# Fitting an antibody to a mixed aromatic and charged surface

How can a binder cover aromatic rings while satisfying the charges and polar groups around them? This site on an ASCH domain-containing protein from Candidatus Levybacteria poses that problem: burying a ring is usually favorable, but burying an unpartnered charge is costly.

Target sequence: MHYLLHLPERPFRSIKKGTKKAEGRVFRNTTPYHEMKSGDTITFVNEDTEEKMDVDVLFVHHYPDARKMLVVEGVENISSYGGTIEESIKRYNSFTNYKENIPKYGIYAIGVKPIVKK

Starting antibody Fv: VH: QVQLVQSGAEVKKPGASVKVSCKASGYTSTRYTMNWVRQAPGQGLEWMGWIYAKYGIIDYAQKVQGRVTMTADTSTSTAYMDLRSLRSDDTAVYYCARNDMLKKVSGMDVWGQGTTVTVSS VL: DIVMTQTPLSLSVTPGQPASISCKSSQSLVDKDRNNLLYWYLQKPGQPPQLLIYEASNRFSGVPDRFSGSGSGTDFTLKISRVEAEDVGIYYCMQNLQEPLTFGQGTKVEIK

A model of the two together, with the target as the first chain:
Amino acid sequence: MHYLLHLPERPFRSIKKGTKKAEGRVFRNTTPYHEMKSGDTITFVNEDTEEKMDVDVLFVHHYPDARKMLVVEGVENISSYGGTIEESIKRYNSFTNYKENIPKYGIYAIGVKPIVKK
Amino acid sequence: QVQLVQSGAEVKKPGASVKVSCKASGYTSTRYTMNWVRQAPGQGLEWMGWIYAKYGIIDYAQKVQGRVTMTADTSTSTAYMDLRSLRSDDTAVYYCARNDMLKKVSGMDVWGQGTTVTVSS
Amino acid sequence: DIVMTQTPLSLSVTPGQPASISCKSSQSLVDKDRNNLLYWYLQKPGQPPQLLIYEASNRFSGVPDRFSGSGSGTDFTLKISRVEAEDVGIYYCMQNLQEPLTFGQGTKVEIK
């Protein structure tokens, strides 16, 4: 399967550089994060510049909350903003639907790797 | 083509329970949410909740929270909605509606025929 | 809860004439990926609802091209370029941004 997702410049750039190895997403009835699997692909669109980047999906891990995800995946691998686990949790809870939906559905760490063109 | 076939009409007294079934047939996968939507006589549509059986994900509308249980049997491709402690204002047509997680279409694209539940003393 | 408000609540149309239905949401329906999570359904007499338009402007498979959806954010419109007898029924908008999923009150369309 192939997916199209949007990112702000900072997390977009971090994935392109390889410093951010996973994207944290919350399930919604309109999003297929449960169905993504290793071998799928994503095109990320930069919200600020419209630049695009194709990535391979390496894994999809499901966690009951943001703290567990940040501990197991490592803050440095999933957050492009740096800071503490507590600061990252606060940031996740500031996103549309995340505060309400994480307790209901948990959170997904989508492991990604940029597809290198020849 | 996918079809959703629901169980037949029910007449109940206040305080009873009703369990409505919704069987999916045709080419189907387990990668969908099953929604339940009801419509009181002459009224609009009211979402009651959903179940994503493959992953055990369930959410209920607060109005029916505590009185409803949504389940599914993936081996028979059948979803169930059990509504307890029935009141006269639960009289409605109850629909099941599928939201396919594999398609770009993110809405409820296939609907059952509806099950009329009448609650009267 | 996101409140969905439809206008008008009823519409009587001469066959072949256009029709327009407005749907307004109490908050933006734009998701993290810039999709407008607004849907239009038609419920013909004695039938379950059927999907017409998904994500504000996309016609569902098999829906005639006389149906079109537009709008973004909080303001959305369904248009029927030439109303036919088979278009009679109640039209609902619905949001799928957050639970509970909520519908507009419905717009009854009939032929005069």
């Amino acid at each position: 399967m192939h997916y199209l997702l949007h990112l702000p410049e900072r997390p977009f750039r971090s994935i392109k550089k390889g410093t951010k190895k996973a994207e944290g997403r919350v399930f919604r009835n309109t999003t297929p994060y449960h169905e993504m699997k290793s071998g799928d692909t994503i095109t990320f669109v930069n919200e600020d510049t419209e630049e695009k980047m194709d990535v391979d999906v390496l894994f999809v891990h499901h966690y009951p909350d943001a703290r567990k995800m940040l501990v197991v995946e490592g803050v440095e691998n999933i957050s492009s903003y740096g800071g503490t686990i507590e600061e990252s949790i606060k940031r996740y809870n500031s996103f549309t639907n995340y505060k309400e939906n994480i307790p209901k559905y948990g959170i997904y760490a989508i492991g990604v790797k940029p597809i290198v063109k020849k | 083509q996918v079809q959703l076939v629901q169980s037949g009409a029910e007449v109940k007294k206040p305080g009873a329970s009703v369990k409505v079934s919704c069987k999916a047939s045709g080419y189907t996968s387990t990668r969908y949410t099953m929604n339940w939507v009801r419509q009181a006589p002459g009224q609009g549509l009211e979402w009651m909740g959903w179940i994503y059986a493959k992953y055990g994900i369930i959410d209920y509308a607060q109005k029916v929270q505590g009185r409803v249980t949504m389940t599914a049997d993936t081996s028979t491709s059948t979803a169930y909605m059990d509504l307890r402690s029935l009141r006269s204002d639960d009289t409605a047509v109850y629909y099941c509606a599928r939201n396919d997680m594999l398609k770009k279409v993110s809405g409820m694209d296939v609907w059952g025929q509806g099950t009329t539940v009448t609650v009267s003393s | 809860d996101i409140v969905m408000t439809q206008t008008p609540l009823s519409l009587s149309v001469t066959p072949g004439q256009p029709a327009s239905i407005s749907c307004k949401s109490s908050q933006s329906l734009v998701d993290k990926d810039r999709n407008n999570l607004l849907y239009w359904y038609l419920q013909k007499p004695g039938q379950p609802p059927q999907l017409l338009i998904y994500e504000a402007s996309n016609r569902f498979s098999g829906v005639p091209d006389r149906f079109s959806g537009s709008g973004s954010g909080t303001d959305f419109t369904l248009k029927i370029s030439r109303v036919e007898a088979e278009d009679v029924g109640i039209y609902y908008c619905m949001q799928n941004l957050q639970e509970p999923l909520t519908f507009g009150q419905g717009t009854k369309v009939e032929i005069k």

Every structure and every change in binding described here comes from a computer prediction, not a measurement. Numbering is sequential along each chain. Antibody residues carry VH or VL, and unprefixed residues belong to the target. Each variant is built on and compared with the reference, the best design so far.

## VL Asn58→Lys

Problem: What does adding a positive charge to CDR-L2 do?

Solution: Predicted binding is about the same, and the starting design remains the reference. Neither side chain makes lasting contact with the target, which probably explains the indifference.

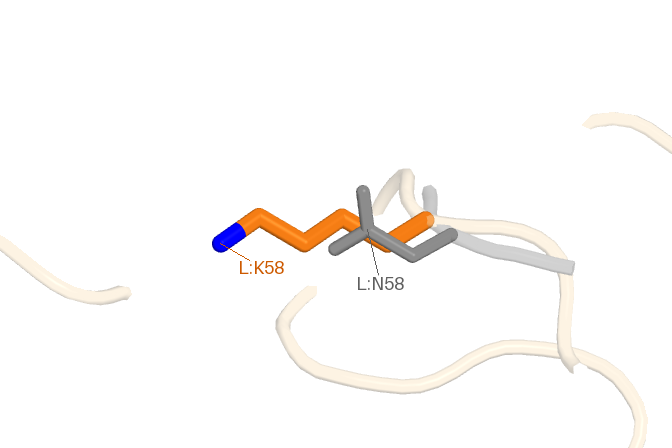
VL Asn58→Lys, with the old side chain gray and the new one orange; target residues, blue in close-ups, are too distant to appear here. Only one of the repeated predictions is pictured each time, with dashes for its possible hydrogen bonds; a bond that most other predictions lack is treated as absent in the text.

## VH Ile57→Arg / VL Gln98→Tyr

Problem: What follows from larger side chains in CDR-H2 and CDR-L3?

Solution: Computed binding goes up, and both mutations enter the reference. VH Ile57 lay against His34 and Tyr105; the arginine lies against Phe27 and Tyr105 and hydrogen-bonds to Tyr108. Its flat guanidinium group may suit these rings. VL residue 98 only grazes the target in either form, but neither mutation can be credited alone.

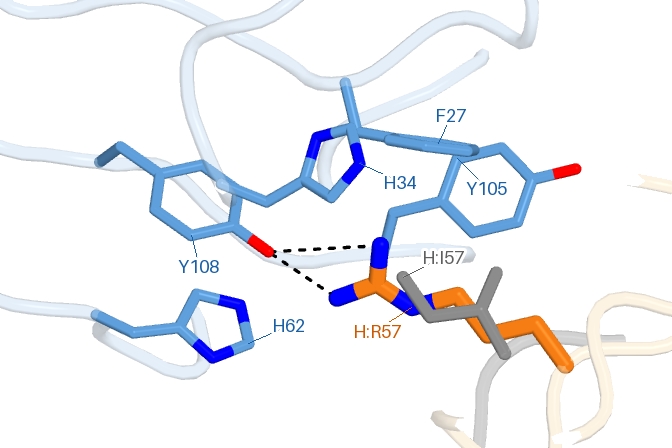
VH Ile57→Arg with target Phe27, His34, Tyr105 and Tyr108.

## VH Met101→Tyr

Problem: How does a ring compare with a flexible chain in CDR-H3?

Solution: Computed binding holds level, so the methionine stays. It touches Phe27 and Asn29, whereas tyrosine touches Asn29, Thr30 and His34 and hydrogen-bonds to the Asn29 backbone. This looks like an even trade.

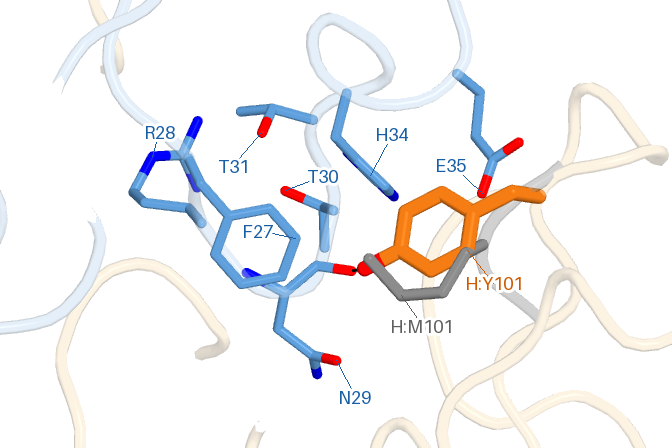
VH Met101→Tyr with target Phe27, Asn29, Thr30 and His34.

## VH Tyr55→Leu

Problem: What if this CDR-H2 side chain gives up its ring and hydroxyl?

Solution: Predicted binding is stronger, and leucine is carried forward. Tyrosine rested on His34 and Glu35 and hydrogen-bonded to both; leucine simply rests on His34. Elsewhere, VH Thr33 and VH Trp50 gain packing against Asn29. Perhaps the lost hydrogen bonds did little to repay the cost of displacing water.

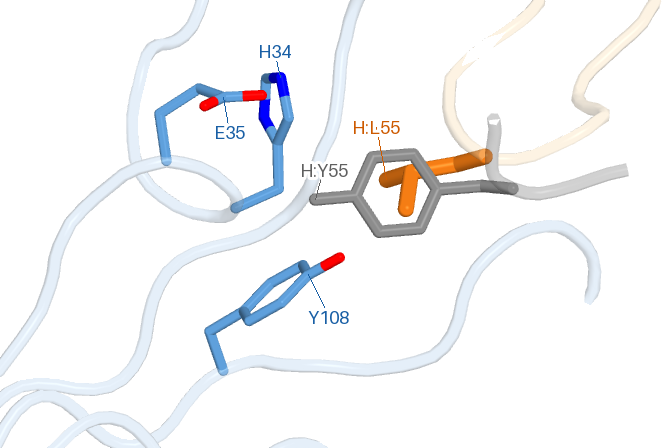
VH Tyr55→Leu with target His34, Glu35 and Tyr108.

## VH Met101→Leu / VL Arg34→Gly / VL Leu97→Ala

Problem: What happens with a branched residue in CDR-H3 and shorter ones in CDR-L1 and CDR-L3?

Solution: Computed binding goes down, and the reference stands. VH residue 101 loses its recently gained contact with His34, and VL Gly34 scarcely reaches His6 and Glu47, which arginine covered. VL Ala97 loses Thr96 and a backbone hydrogen bond to Arg28. Any of these losses could contribute.

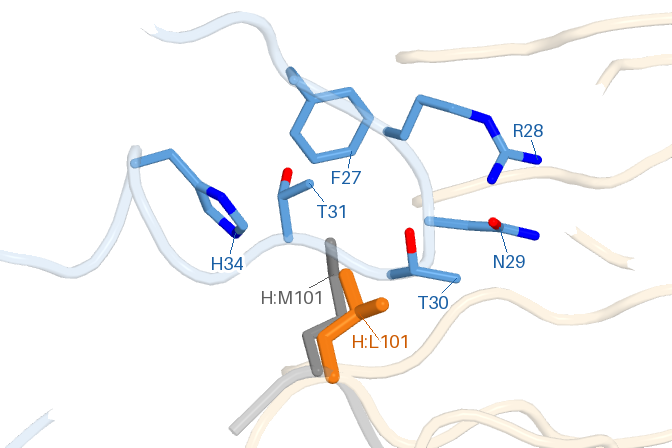
VH Met101→Leu with target Phe27, Asn29 and His34.

## VH Thr33→His

Problem: How does an imidazole fare at this CDR-H1 position?

Solution: Predicted binding is much weaker, so threonine is kept. It sat against Asn29, while histidine meets Phe27 instead. VH Tyr52 loses Phe27, and VH Arg31 loses its salt bridge to Glu35, suggesting that the bulkier ring disturbs its neighbors.

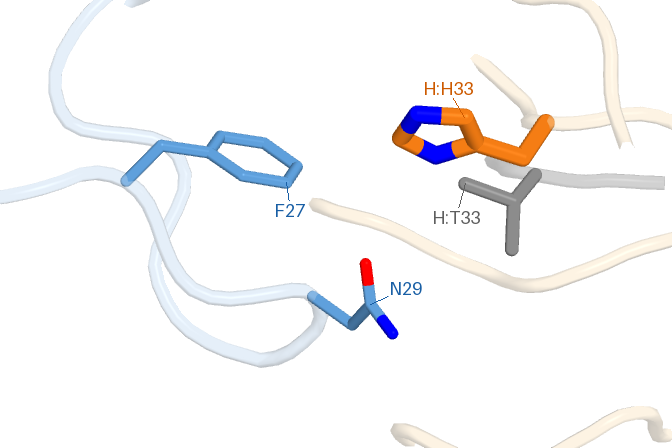
VH Thr33→His with target Phe27 and Asn29.

## VH Arg57→Asn / VL Asn96→Gly

Problem: What comes of a short amide in CDR-H2 paired with glycine in CDR-L3?

Solution: The pair weakens predicted binding and is set aside. VH Asn57 keeps Tyr105 but loses Phe27 and Tyr108. In the reference, VL Asn96 hydrogen-bonds to Arg28 and Asn29; glycine merely brushes Asn29. Both positions lose contacts, so their effects cannot be separated.

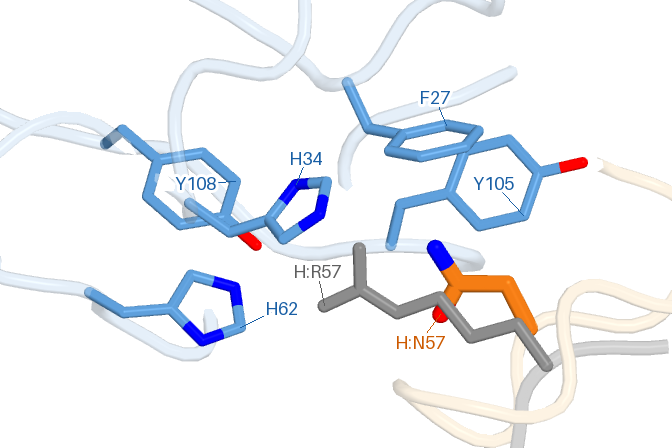
VH Arg57→Asn with target Phe27, Tyr105 and Tyr108.

## VL Arg34→Lys / VL Asn96→Ser

Problem: Do conservative mutations in CDR-L1 and CDR-L3 make a difference?

Solution: Computed binding drops, leaving the reference unchanged. VL Lys34 gives up arginine's contact with His6 but forms a salt bridge to Glu47. VL Ser96 lacks the hydrogen bonds to Arg28 and Asn29. Serine may be too short for that loop, though this variant does not isolate it.

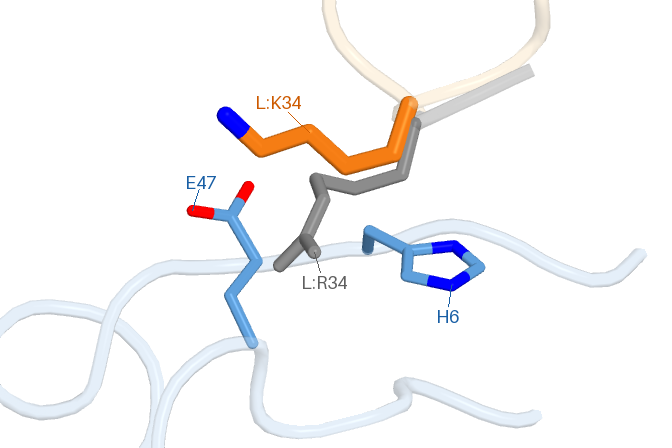
VL Arg34→Lys with target His6 and Glu47.

## VH Arg57→Ile / VL Asn96→Glu

Problem: What if isoleucine returns to CDR-H2 while CDR-L3 gains an acid?

Solution: Predicted binding is far weaker, and neither mutation is kept. The replaced residues engaged the target's aromatic patch and its Arg28–Asn29 loop. The variant cannot be placed reliably on the target, so there are no new contacts to explain the result.

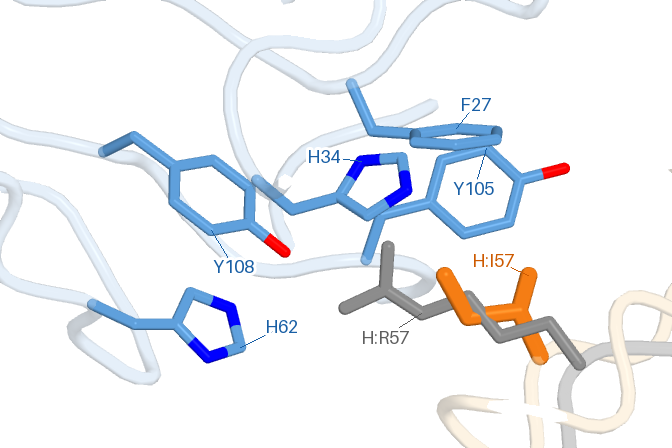
VH Arg57→Ile with target Phe27, Tyr105 and Tyr108.

## VL Leu97→Arg

Problem: How does the site respond to a positive charge in CDR-L3?

Solution: Computed binding goes down, so leucine remains. Arginine preserves the Thr96 contact and the backbone hydrogen bond to Arg28, and bonds to Asn97 through its side chain instead of its backbone. However, its charge sits near Arg28, making repulsion a plausible cause.

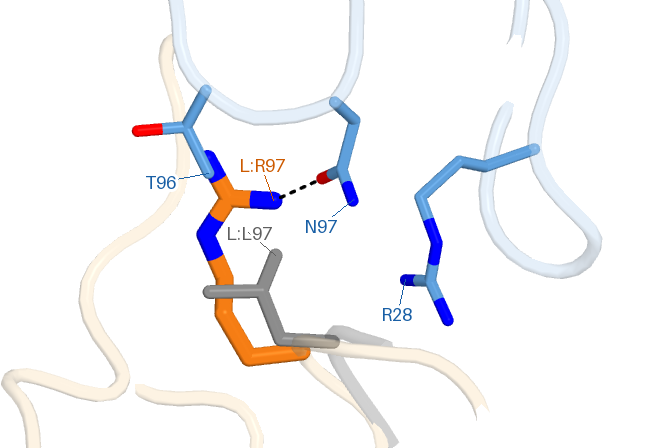
VL Leu97→Arg with target Arg28, Thr96 and Asn97.

## VH Arg57→Phe

Problem: What does exchanging a charge for a nonpolar ring do in CDR-H2?

Solution: Predicted binding strengthens, making this variant the reference. Phenylalanine forfeits the hydrogen bond to Tyr108, keeps Phe27 and Tyr105, and adds His62. VH Trp50 also gains a hydrogen bond to Tyr105. A ring probably suits this aromatic patch because it offers a broad face with no charge to bury.

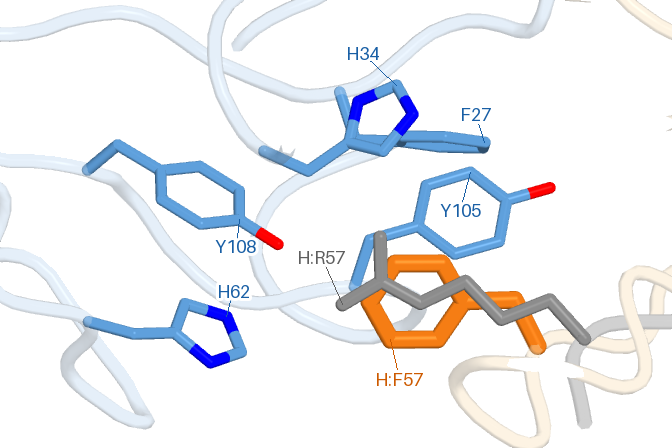
VH Arg57→Phe with target Phe27, His62, Tyr105 and Tyr108.

## VH Phe57→Ile

Problem: How does a branched hydrophobic residue compare with that ring?

Solution: Computed binding falls sharply, and phenylalanine stays. Isoleucine still meets Phe27 and Tyr105 but misses His62. The hydrogen bonds from VH Trp50 to Tyr105 and from VL Asn96 to Arg28 also disappear. Hydrophobicity alone seems insufficient; reach and flatness, which phenylalanine and arginine share, may matter more.

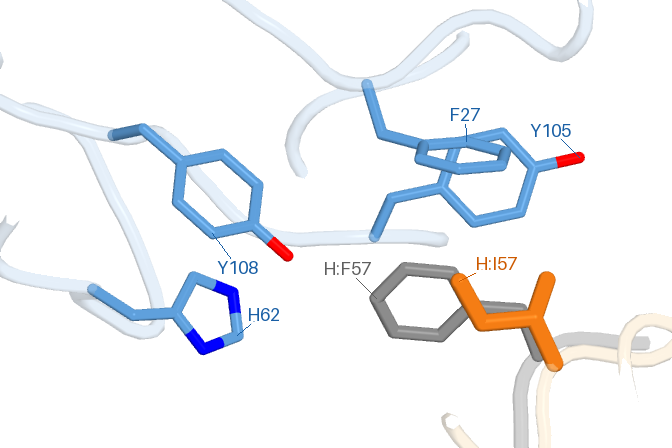
VH Phe57→Ile with target Phe27, His62 and Tyr105.

## VL Asp33→Tyr

Problem: What happens when a small acid in CDR-L1 becomes a large aromatic?

Solution: Much weaker predicted binding results, and aspartate is retained. It touches Leu5, hydrogen-bonds with His6 and forms a salt bridge to Arg25. Tyrosine cannot supply that charge and may not fit, but the modelled complex is too uncertain to show its contacts.

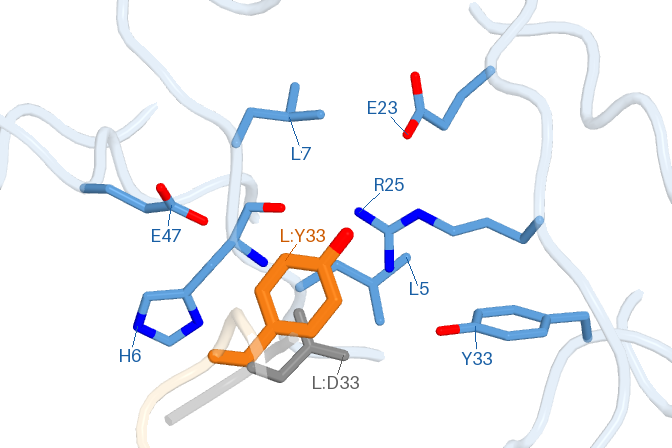
VL Asp33→Tyr, laid onto the reference's pose, with target Leu5, His6 and Arg25.

## VH Arg31→Val / VL Arg34→Lys / VL Tyr98→Gln

Problem: What is the net effect of replacing arginines in CDR-H1 and CDR-L1 while restoring glutamine in CDR-L3?

Solution: Computed binding rises, and all three mutations are adopted. VH Val31 still touches Glu35, without the salt bridge. VL Lys34 keeps His6 and Glu47, exchanging a hydrogen bond to the Glu47 backbone for a salt bridge. VL Gln98 gives up tyrosine's packing against Thr96.

No single mutation earns the credit. Still, VL Lys34 is tolerated here, which hints that VL Ser96 was the liability in their earlier pairing.

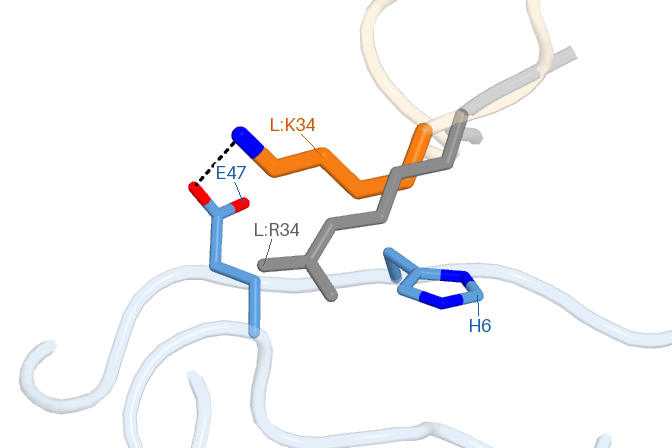
VL Arg34→Lys with target His6 and Glu47.

## VH Tyr52→His / VH Asp59→Gly

Problem: What do a smaller ring and the removal of an acid do in CDR-H2?

Solution: Predicted binding is weaker, and the reference holds. Like tyrosine, VH His52 touches Phe27 and hydrogen-bonds to His34. VH Gly59 loses the salt bridge to Lys104, while VL Asn96 and VL Leu97 lose hydrogen bonds to Arg28. The missing acid is a reasonable suspect, although its removal is not tested alone.

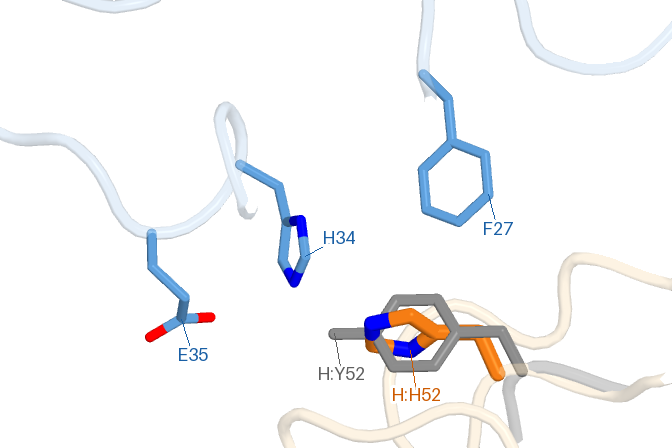
VH Tyr52→His with target Phe27, His34 and Glu35.

## What this target wants from a binder

The best design overall carries VH Arg31→Val / VH Tyr55→Leu / VH Ile57→Phe / VL Arg34→Lys. Its predicted binding is far stronger than the starting design's, and its interface is modelled with confidence.

Final sequence: VH: QVQLVQSGAEVKKPGASVKVSCKASGYTSTVYTMNWVRQAPGQGLEWMGWIYAKLGFIDYAQKVQGRVTMTADTSTSTAYMDLRSLRSDDTAVYYCARNDMLKKVSGMDVWGQGTTVTVSS VL: DIVMTQTPLSLSVTPGQPASISCKSSQSLVDKDKNNLLYWYLQKPGQPPQLLIYEASNRFSGVPDRFSGSGSGTDFTLKISRVEAEDVGIYYCMQNLQEPLTFGQGTKVEIK

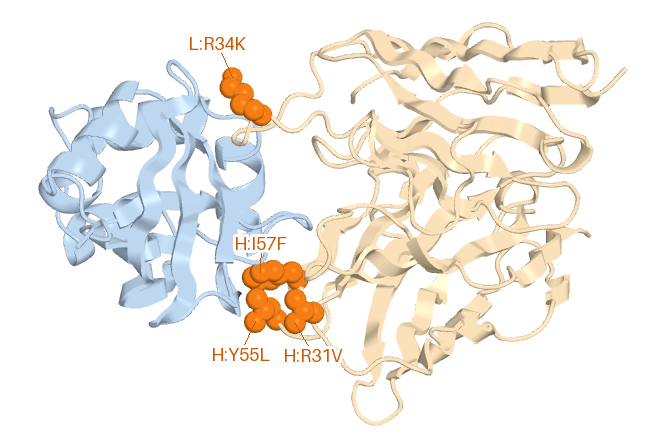
The final complex, with the target pale blue, the antibody pale orange and side chains that differ from the start as orange spheres.

Over Phe27, His34 and Tyr105, the predictions favor aromatic and nonpolar side chains. The clearest preferences are phenylalanine at VH 57 and leucine at VH 55, alongside VH Trp50 and VH Tyr52. The His62 contact is absent from the final model, so it seems dispensable. VH 101 accepts either methionine or tyrosine.

Around the rings, the favored designs supply matching polar partners: VL Asp33 for Arg25, VL Lys34 for Glu47, VH Lys54 for Glu35, VH Asp59 for Lys104, and VL Asn96 for Arg28 and Asn29. Of these, only VL Asp33 is tested alone.

The predictions argue against a bulky ring at VH 33 or VL 33, isoleucine at VH 57, and a positive charge at VL 97 beside Arg28. More tentatively, they favor keeping VL Asn96, since every variant that replaces it has weaker computed binding.